A phenylalanine in a loop near the target's C terminus sat at the heart of this site, surrounded by hydrophobic side chains from a nanobody (VHH) binder. The target was an AtuA-like ferredoxin-fold domain-containing protein from Micrococcales. All structures and binding effects described here were computed, and none should be taken as an experimental result.

Target sequence: MKTPCLGDIAHARAGDKGDTSILMIAPYDRADYAALCARLSPTRIAAQFGTVEGRVSVRPSPGLSALTIVLRAQLNGGVTRATTIDPHGKSLSGCLLDMPLFDEAGAS

Starting nanobody: QLQLVESGGGLVQAGGSLRLSCTASGSFYWIGWFRQGPGKEREFVAYIHWGRGKTYYADSVKGRFTISRDNAKNTLYLQMNSLKSEDTAVYYCAAIVDSPSGSGVWGKGTRVTVSS

Predicted complex (target, then binder):
């Protein structure tokens, strides 16, 4: 049973710079770019990665039909390093692409 | 505010066909069908990108179900052919609103029962 997720309509890659993760995501079809921008709010991204909204930045690049997402981590204890979620099975880009395309039923 | 109203459900014999409709009262980025069978979790059936008409299907329905649209009526269709007993479910229309929040909306559902 397959639930539609961002990976069905988009591709992503991830890299890092110190304790910061940088993801780029782009839709396979440019017609999905506006929807992708609307769905990829800092709030939804923070929930997907188990972090707080203040550590997420989203930067649209409309000319490339892409978005850059920056996941920051604090260095002072309690910091989650986003680059180490699953080095063998699921990368940061895989986690992002698992975000559902539709909301859960019954959410108010 | 976007509202979704499903219709077209009913009782049909196995091997038969049925067409569901979902009429929307507003704009959306994409829209689709989900279903929930007795004692099962809600599962994806099909969705369509409204602007370009690109369609996506669950493997369990590919080749038997066809999603389509009528832009003038702002209506989504699901043509269900070669129906099987396992297709018995409440079918829900769901959409992602064409807005900066990108929030979702669900219809109340329409019941399809496939009998042998």
């Amino acid at each position: 049973m397959k639930t539609p997720c961002l990976g069905d309509i988009a591709h992503a890659r991830a890299g890092d710079k110190g304790d910061t993760s940088i993801l780029m995501i782009a839709p396979y079809d440019r017609a999905d770019y506006a929807a992708l921008c609307a769905r990829l709010s800092p709030t939804r991204i923070a929930a997907q990665f188990g972090t707080v909204e203040g550590r997420v930045s989203v930067r649209p690049s409309p000319g490339l039909s892409a978005l850059t997402i920056v996941l920051r981590a604090q260095l002072n204890g309690g910091v989650t390093r986003a680059t180490t979620i699953d080095p063998h099975g699921k990368s940061l880009s895989g986690c992002l692409l698992d975000m559902p395309l539709f909301d859960e039923a019954g959410a108010s | 505010q976007l509202q979704l109203v499903e219709s077209g459900g009913g009782l049909v014999q196995a091997g038969g066909s049925l067409r569901l409709s979902c009429t929307a009262s507003g704009s959306f980025y994409w829209i689709g069908w989900f279903r929930q069978g007795p004692g099962k979790e809600r599962e994806f059936v099909a969705y369509i990108h409204w602007g370009r008409g690109k369609t996506y299907y669950a493997d369990s329905v590919k080749g038997r179900f066809t999603i389509s649209r009528d832009n003038a009526k702002n209506t989504l269709y699901l043509q269900m052919n070669s129906l099987k007993s396992e297709d018995t479910a409440v079918y829900y229309c769901a959409a992602i609103v064409d807005s900066p929040s990108g929030s979702g909306v669900w219809g109340k559902g329409t019941r399809v029962t496939v009998s042998s």

Numbering ran sequentially along each chain, without an antibody scheme. Each step made one binder mutation in the reference, meaning the best design so far, and was compared with it.

Step 1 changed glycine 51 to alanine, and predicted binding was stronger. Neither residue made a steady contact with the target, so contacts did not explain the gain. Alanine may have restrained the loop carrying binder His49 and Arg52. This variant became the reference.

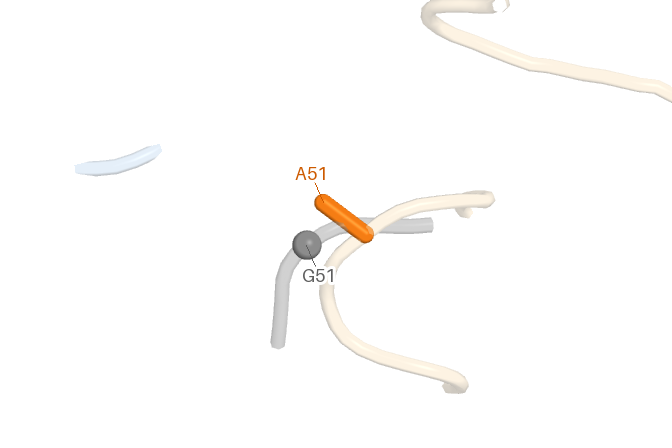
Glycine 51 to alanine, with the old residue gray and the new orange; target residues, blue in close-ups, were too distant to draw. These views use one predicted model apiece and draw its polar contacts as dashes; some don't hold up in repeat predictions, and the text doesn't count them.

Step 2, glycine 102 to serine, ranked far lower. The backbone of binder Gly102 had hydrogen-bonded to target Arg39 and Arg44, whereas the variant could not be placed reliably on the target. Those bonds may have needed a close approach or a backbone shape that only glycine allowed.

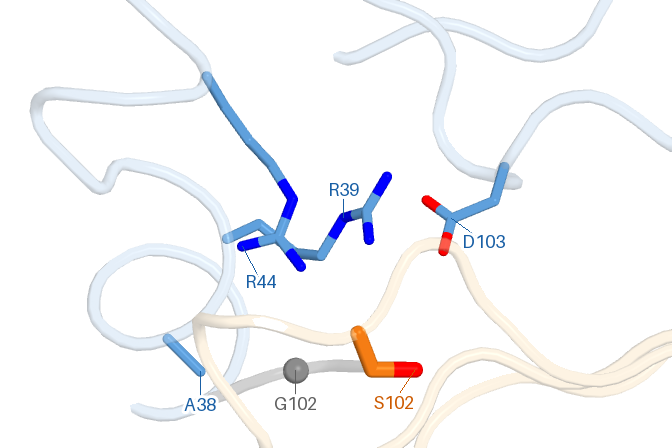
Glycine 102 to serine, overlaid on the reference pose, with target Ala38, Arg39, Arg44 and Asp103.

In step 3, tryptophan 30 to alanine sent computed binding sharply down. The indole had lain against target Ile9, Ala35, Arg39, Leu101 and Phe102, spanning helical and loop surfaces. Alanine kept no lasting contact, probably leaving a hydrophobic gap, and binder Ser101 lost its backbone hydrogen bond to target Arg44. New contacts between binder His49 and target Ala31 did not compensate.

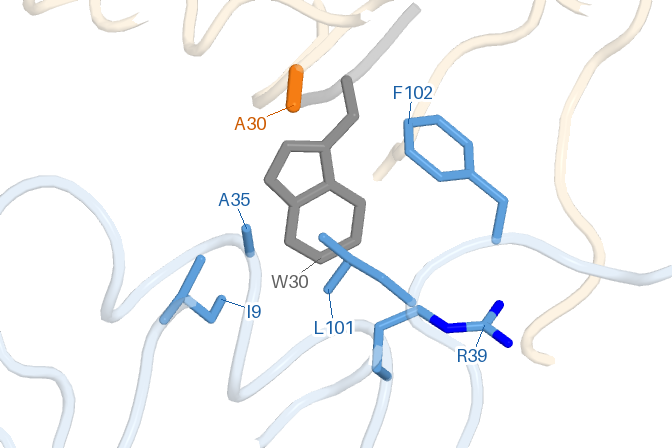
Tryptophan 30 to alanine, with target Ile9, Ala35, Arg39, Leu101 and Phe102.

Alanine 95 to valine, in step 4, was predicted to destabilize the complex severely. The alanine had only grazed target Phe102, and valine left the binding geometry uncertain. A branched side chain may have crowded the nanobody's own structure between its interface residues Ala94 and Ile96.

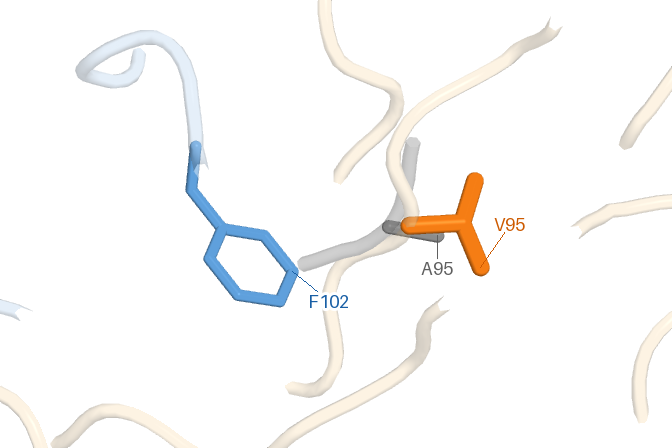
Alanine 95 to valine, beside target Phe102.

Step 5 changed isoleucine 96 to methionine, and predicted binding was much weaker. Isoleucine had rested against target Arg39 and Phe102. Methionine kept Arg39 but exchanged Phe102 for Ala38, while binder Arg52 lost its salt bridge to target Asp29. Both side chains were hydrophobic, which suggested that isoleucine's compact shape mattered.

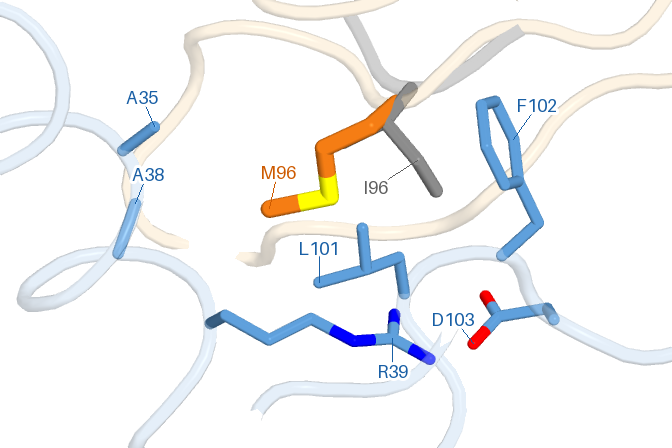
Isoleucine 96 to methionine, among target residues including Ala38, Arg39 and Phe102.

With serine 103 to arginine in step 6, the design ranked far lower. Either residue only brushed target Arg44 and Asp103, so the added charge found no salt bridge. Binder Trp30 traded contact with target Arg39 for Asp32, binder Arg42 left target Ala105, and binder Trp106 gained packing against target Asp103. The cost may have come from this wider rearrangement.

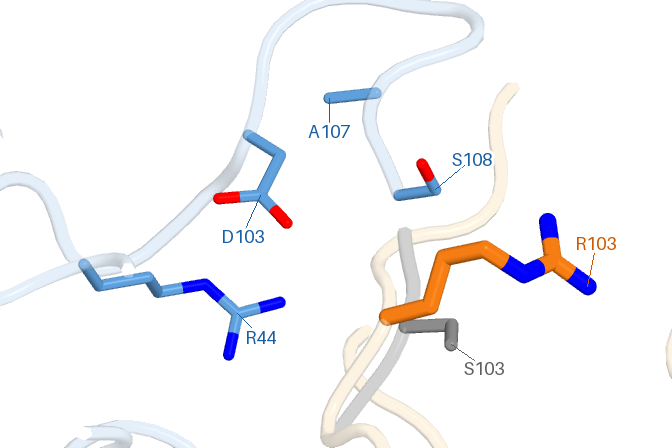
Serine 103 to arginine, with target Arg44, Asp103, Ala107 and Ser108.

Step 7 mutated aspartate 98 to tyrosine, and computed binding fell steeply. Aspartate had no persistent target partner, and tyrosine scarcely reached target Ala38. Binder Trp30 lost target Arg39 and Phe102 while gaining packing and a hydrogen bond with Asp32. Binder His49 gained a bond to the target Ala31 backbone, and binder Glu43 left target Met1. Displacement of the tryptophan seemed the likeliest cause.

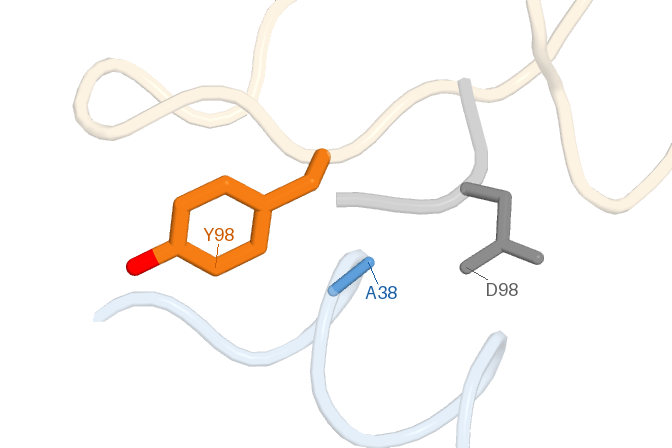
Aspartate 98 to tyrosine near target Ala38, with the reference binder overlaid on the new pose.

Tyrosine 47 to phenylalanine, in step 8, left predicted binding essentially unchanged. Both rings packed against target Pro4, Leu101 and Phe102, suggesting that the hydroxyl added little in this background. The reference kept tyrosine.

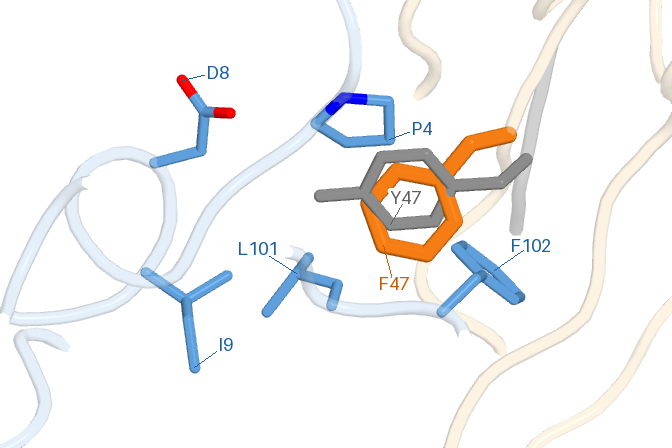
Tyrosine 47 to phenylalanine, with target Pro4, Asp8, Ile9, Leu101 and Phe102.

In step 9, glycine 104 to tyrosine ranked far below the reference. The glycine backbone had hydrogen-bonded to target Asp103, but no dependable arrangement emerged for the variant. There was probably too little room for a ring where the two chains ran so close.

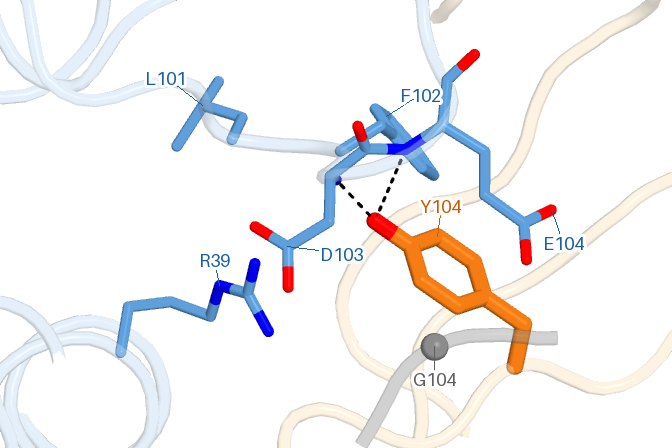
Glycine 104 to tyrosine, with target Arg39 and the loop from Leu101 to Glu104.

Step 10, isoleucine 96 to tryptophan, was predicted to destabilize the complex greatly. Packing against target Arg39 and Phe102 gave way to a complex too uncertain to interpret. Together with the methionine result, this pointed to a space that fitted isoleucine and resisted longer or bulkier groups.

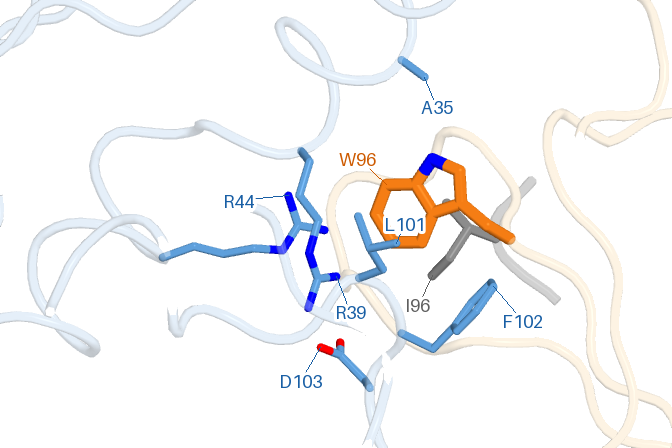
Isoleucine 96 to tryptophan, among target residues including Arg39, Leu101 and Phe102.

After alanine 95 to threonine in step 11, computed binding went far down. Contact with target Phe102 stayed marginal, but binder Ala94 lost its packing on that ring. Target Arg39 also lost its contact with binder Trp30 and its hydrogen bond with binder Gly102. Since threonine and valine both branch at the beta carbon, extra bulk near the backbone was a plausible common cause.

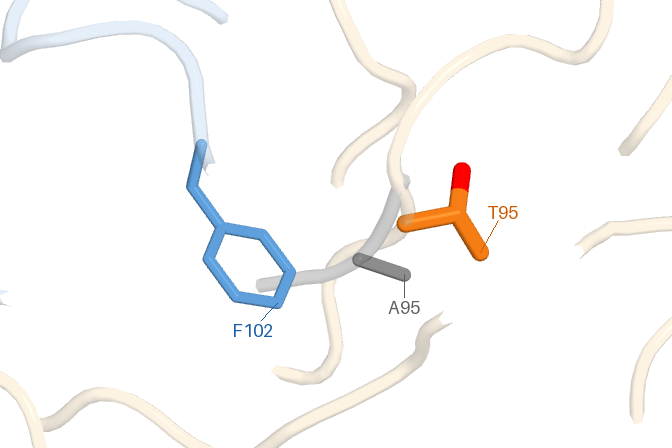
Alanine 95 to threonine, beside target Phe102.

Step 12 changed arginine 52 to tyrosine and gave much weaker predicted binding. Arginine had lain against target Asp29 and Ala31, forming a salt bridge with the aspartate. The variant had no trustworthy placement. A neutral, rigid ring could not supply that charge pairing and may also have fitted poorly.

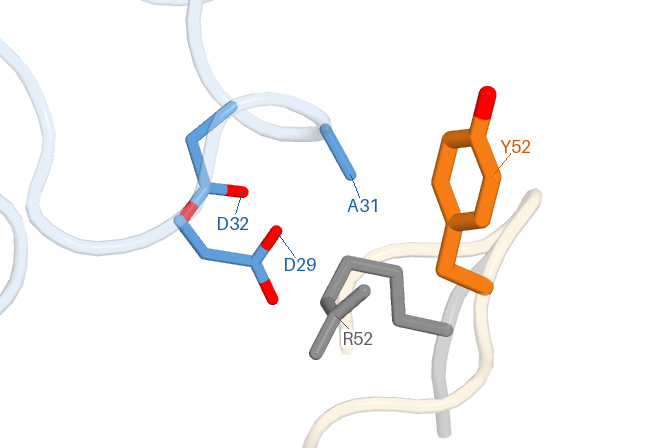
Arginine 52 to tyrosine, with target Asp29, Ala31 and Asp32.

Tyrosine 29 to serine ranked much lower in step 13. The ring had covered target Ala34, Ala35 and Ala38, and without it the binder's position was poorly defined. These alanines offered a shallow, nonpolar helix face that serine was probably too small and polar to cover.

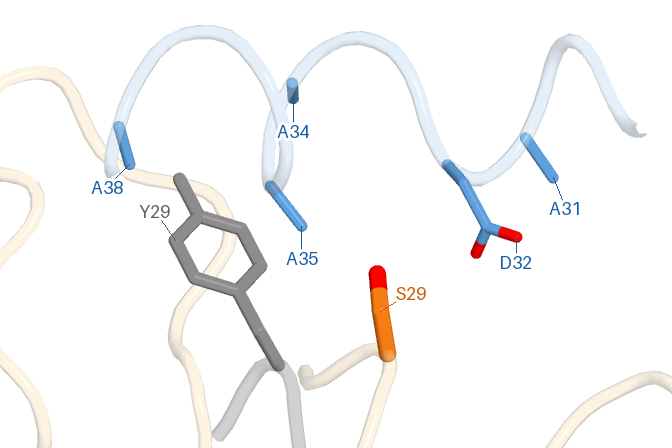
Tyrosine 29 to serine, with target residues including Ala34, Ala35 and Ala38.

In step 14, glycine 102 to tryptophan brought a large drop in computed binding. As with serine, there was no reliable model in which to trace the former backbone bonds to target Arg39 and Arg44. That both a small and a large side chain fared so badly supported a need for glycine itself.

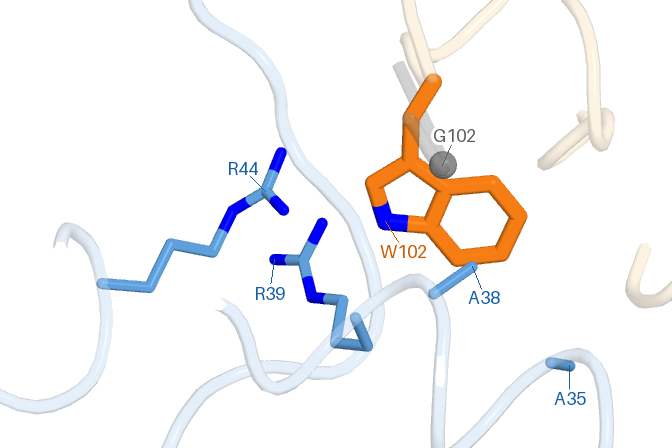
Glycine 102 to tryptophan, with target Ala35, Ala38, Arg39 and Arg44.

Step 15 mutated isoleucine 31 to tryptophan, and predicted binding was far weaker. Isoleucine had made only glancing contact with target Phe102, and the variant's docking was unresolved. The indole may have disrupted packing within the nanobody, next to its Trp30.

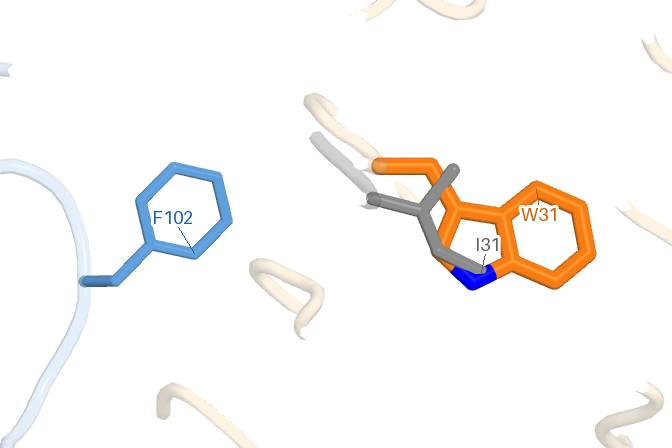
Isoleucine 31 to tryptophan, beside target Phe102.

Arginine 52 to glutamate, in step 16, was predicted to destabilize the complex. Glutamate still touched target Ala31, but replaced the salt bridge with a negative charge near target Asp29 and Asp32. Binder Ala94 also lost contact with target Phe102. Repulsion probably contributed, although neutral tyrosine had cost more, so shape or flexibility seemed to matter too.

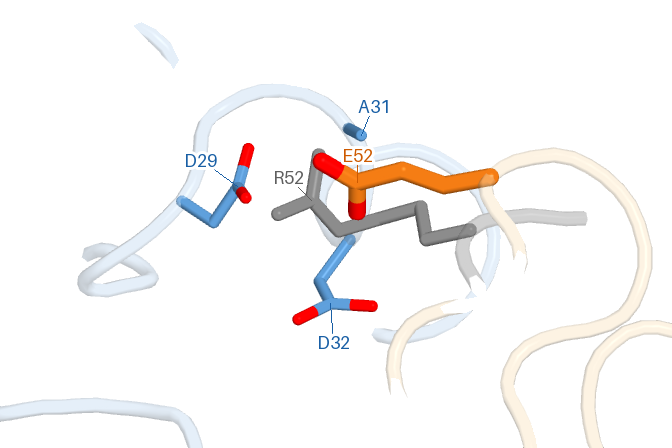
Arginine 52 to glutamate, with target Asp29, Ala31 and Asp32.

Step 17, isoleucine 31 to leucine, ranked lower. Both residues only skimmed target Phe102, and binder Trp106 even gained a hydrogen bond to the target Glu104 backbone, so contacts did not account for the decline. The penalty was milder than with tryptophan, consistent with a smaller disturbance of internal packing.

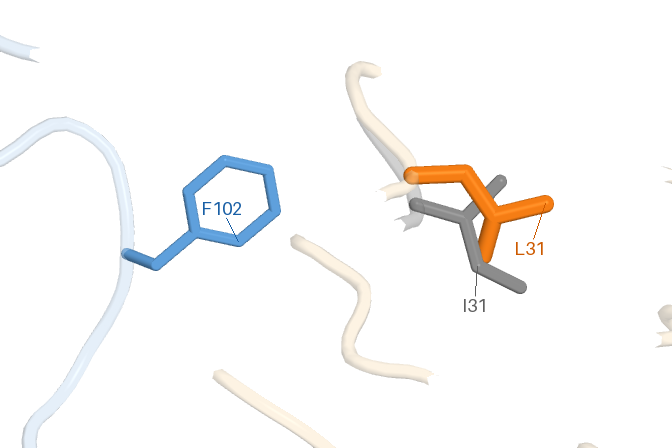
Isoleucine 31 to leucine, beside target Phe102.

Step 18 changed histidine 49 to leucine, and computed binding went up. Histidine had touched and hydrogen-bonded to target Asp32, whereas leucine packed against target Ile9. Binder Arg52 now formed a salt bridge with target Asp32, binder Trp30 hydrogen-bonded to the target Leu101 backbone, and binder Tyr47 bonded to target Asp8. Binder Arg42 lost contact with target Ala105. Leucine probably extended the hydrophobic patch while freeing the aspartate for a charged partner. This variant, which retained Ala51, became the reference.

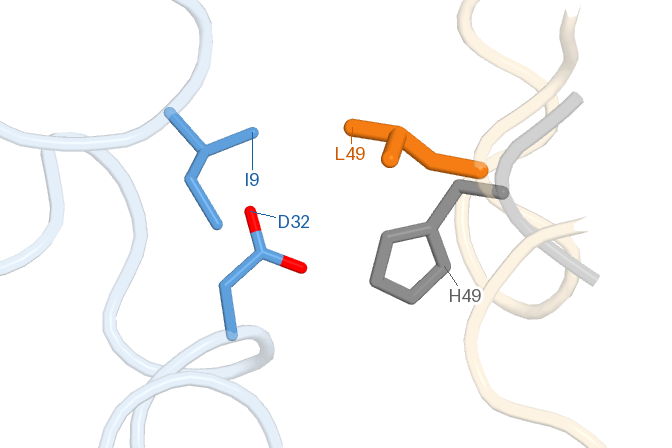
Histidine 49 to leucine, with target Ile9 and Asp32.

In step 19, glycine 104 to threonine made predicted binding weaker. Threonine kept the backbone bond to target Asp103, added hydrogen bonds to that residue's backbone and side chain, and packed against it and target Phe102. These richer contacts did not explain the loss. Crowding or backbone strain may have outweighed them, in keeping with the larger penalty for tyrosine.

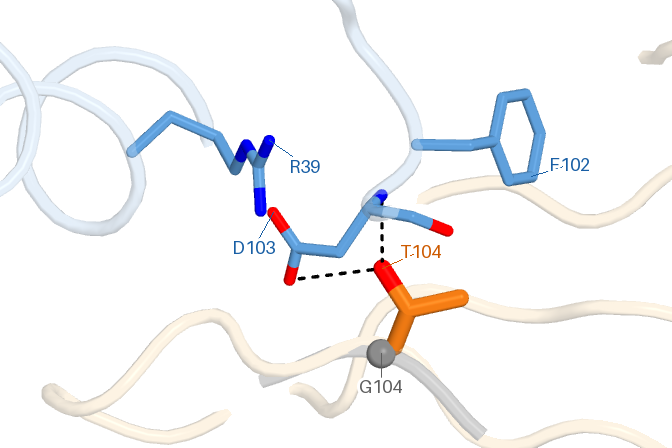
Glycine 104 to threonine, with target Arg39, Phe102 and Asp103.

The best design overall came from step 18 and combined glycine 51 to alanine with histidine 49 to leucine. It ranked far higher than the starting nanobody, and its interface was predicted with confidence.

Final sequence: QLQLVESGGGLVQAGGSLRLSCTASGSFYWIGWFRQGPGKEREFVAYILWARGKTYYADSVKGRFTISRDNAKNTLYLQMNSLKSEDTAVYYCAAIVDSPSGSGVWGKGTRVTVSS

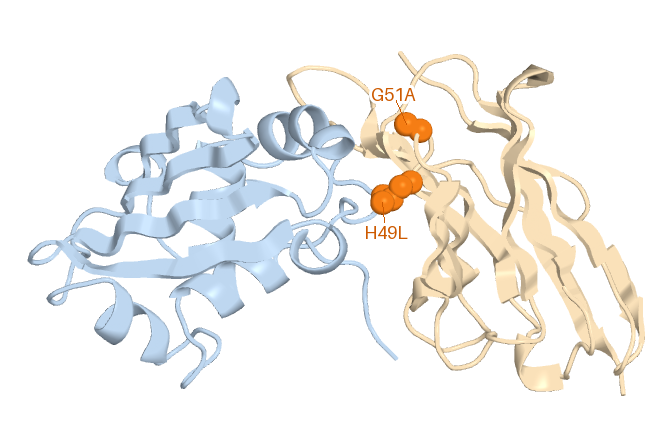
The final complex, with the target pale blue, the binder pale orange and the mutated side chains, Ala51 and Leu49, as orange spheres.

The predictions favored a closely fitted hydrophobic surface around target Phe102, Leu101, Ile9 and Pro4. On the binder, this meant a large indole at 30, isoleucine at 96, an aromatic ring at 47 and leucine rather than histidine at 49, with Tyr29 covering the target's alanine-rich helix. Around that patch, they favored arginine at binder position 52 facing target Asp29 and Asp32, and alanine over glycine at 51. Glycines were preferred at binder positions 102 and 104, where the backbone bonded to target Arg39, Arg44 and Asp103.

The mutations to avoid were those that added side chains to these two glycines, shrank the rings at binder positions 29 or 30, introduced branching at 95, reshaped the isoleucines at 31 or 96, or replaced the arginine at 52. Tyrosine at 98 and arginine at 103 were also strongly disfavored, even though those binder positions had little contact with the target.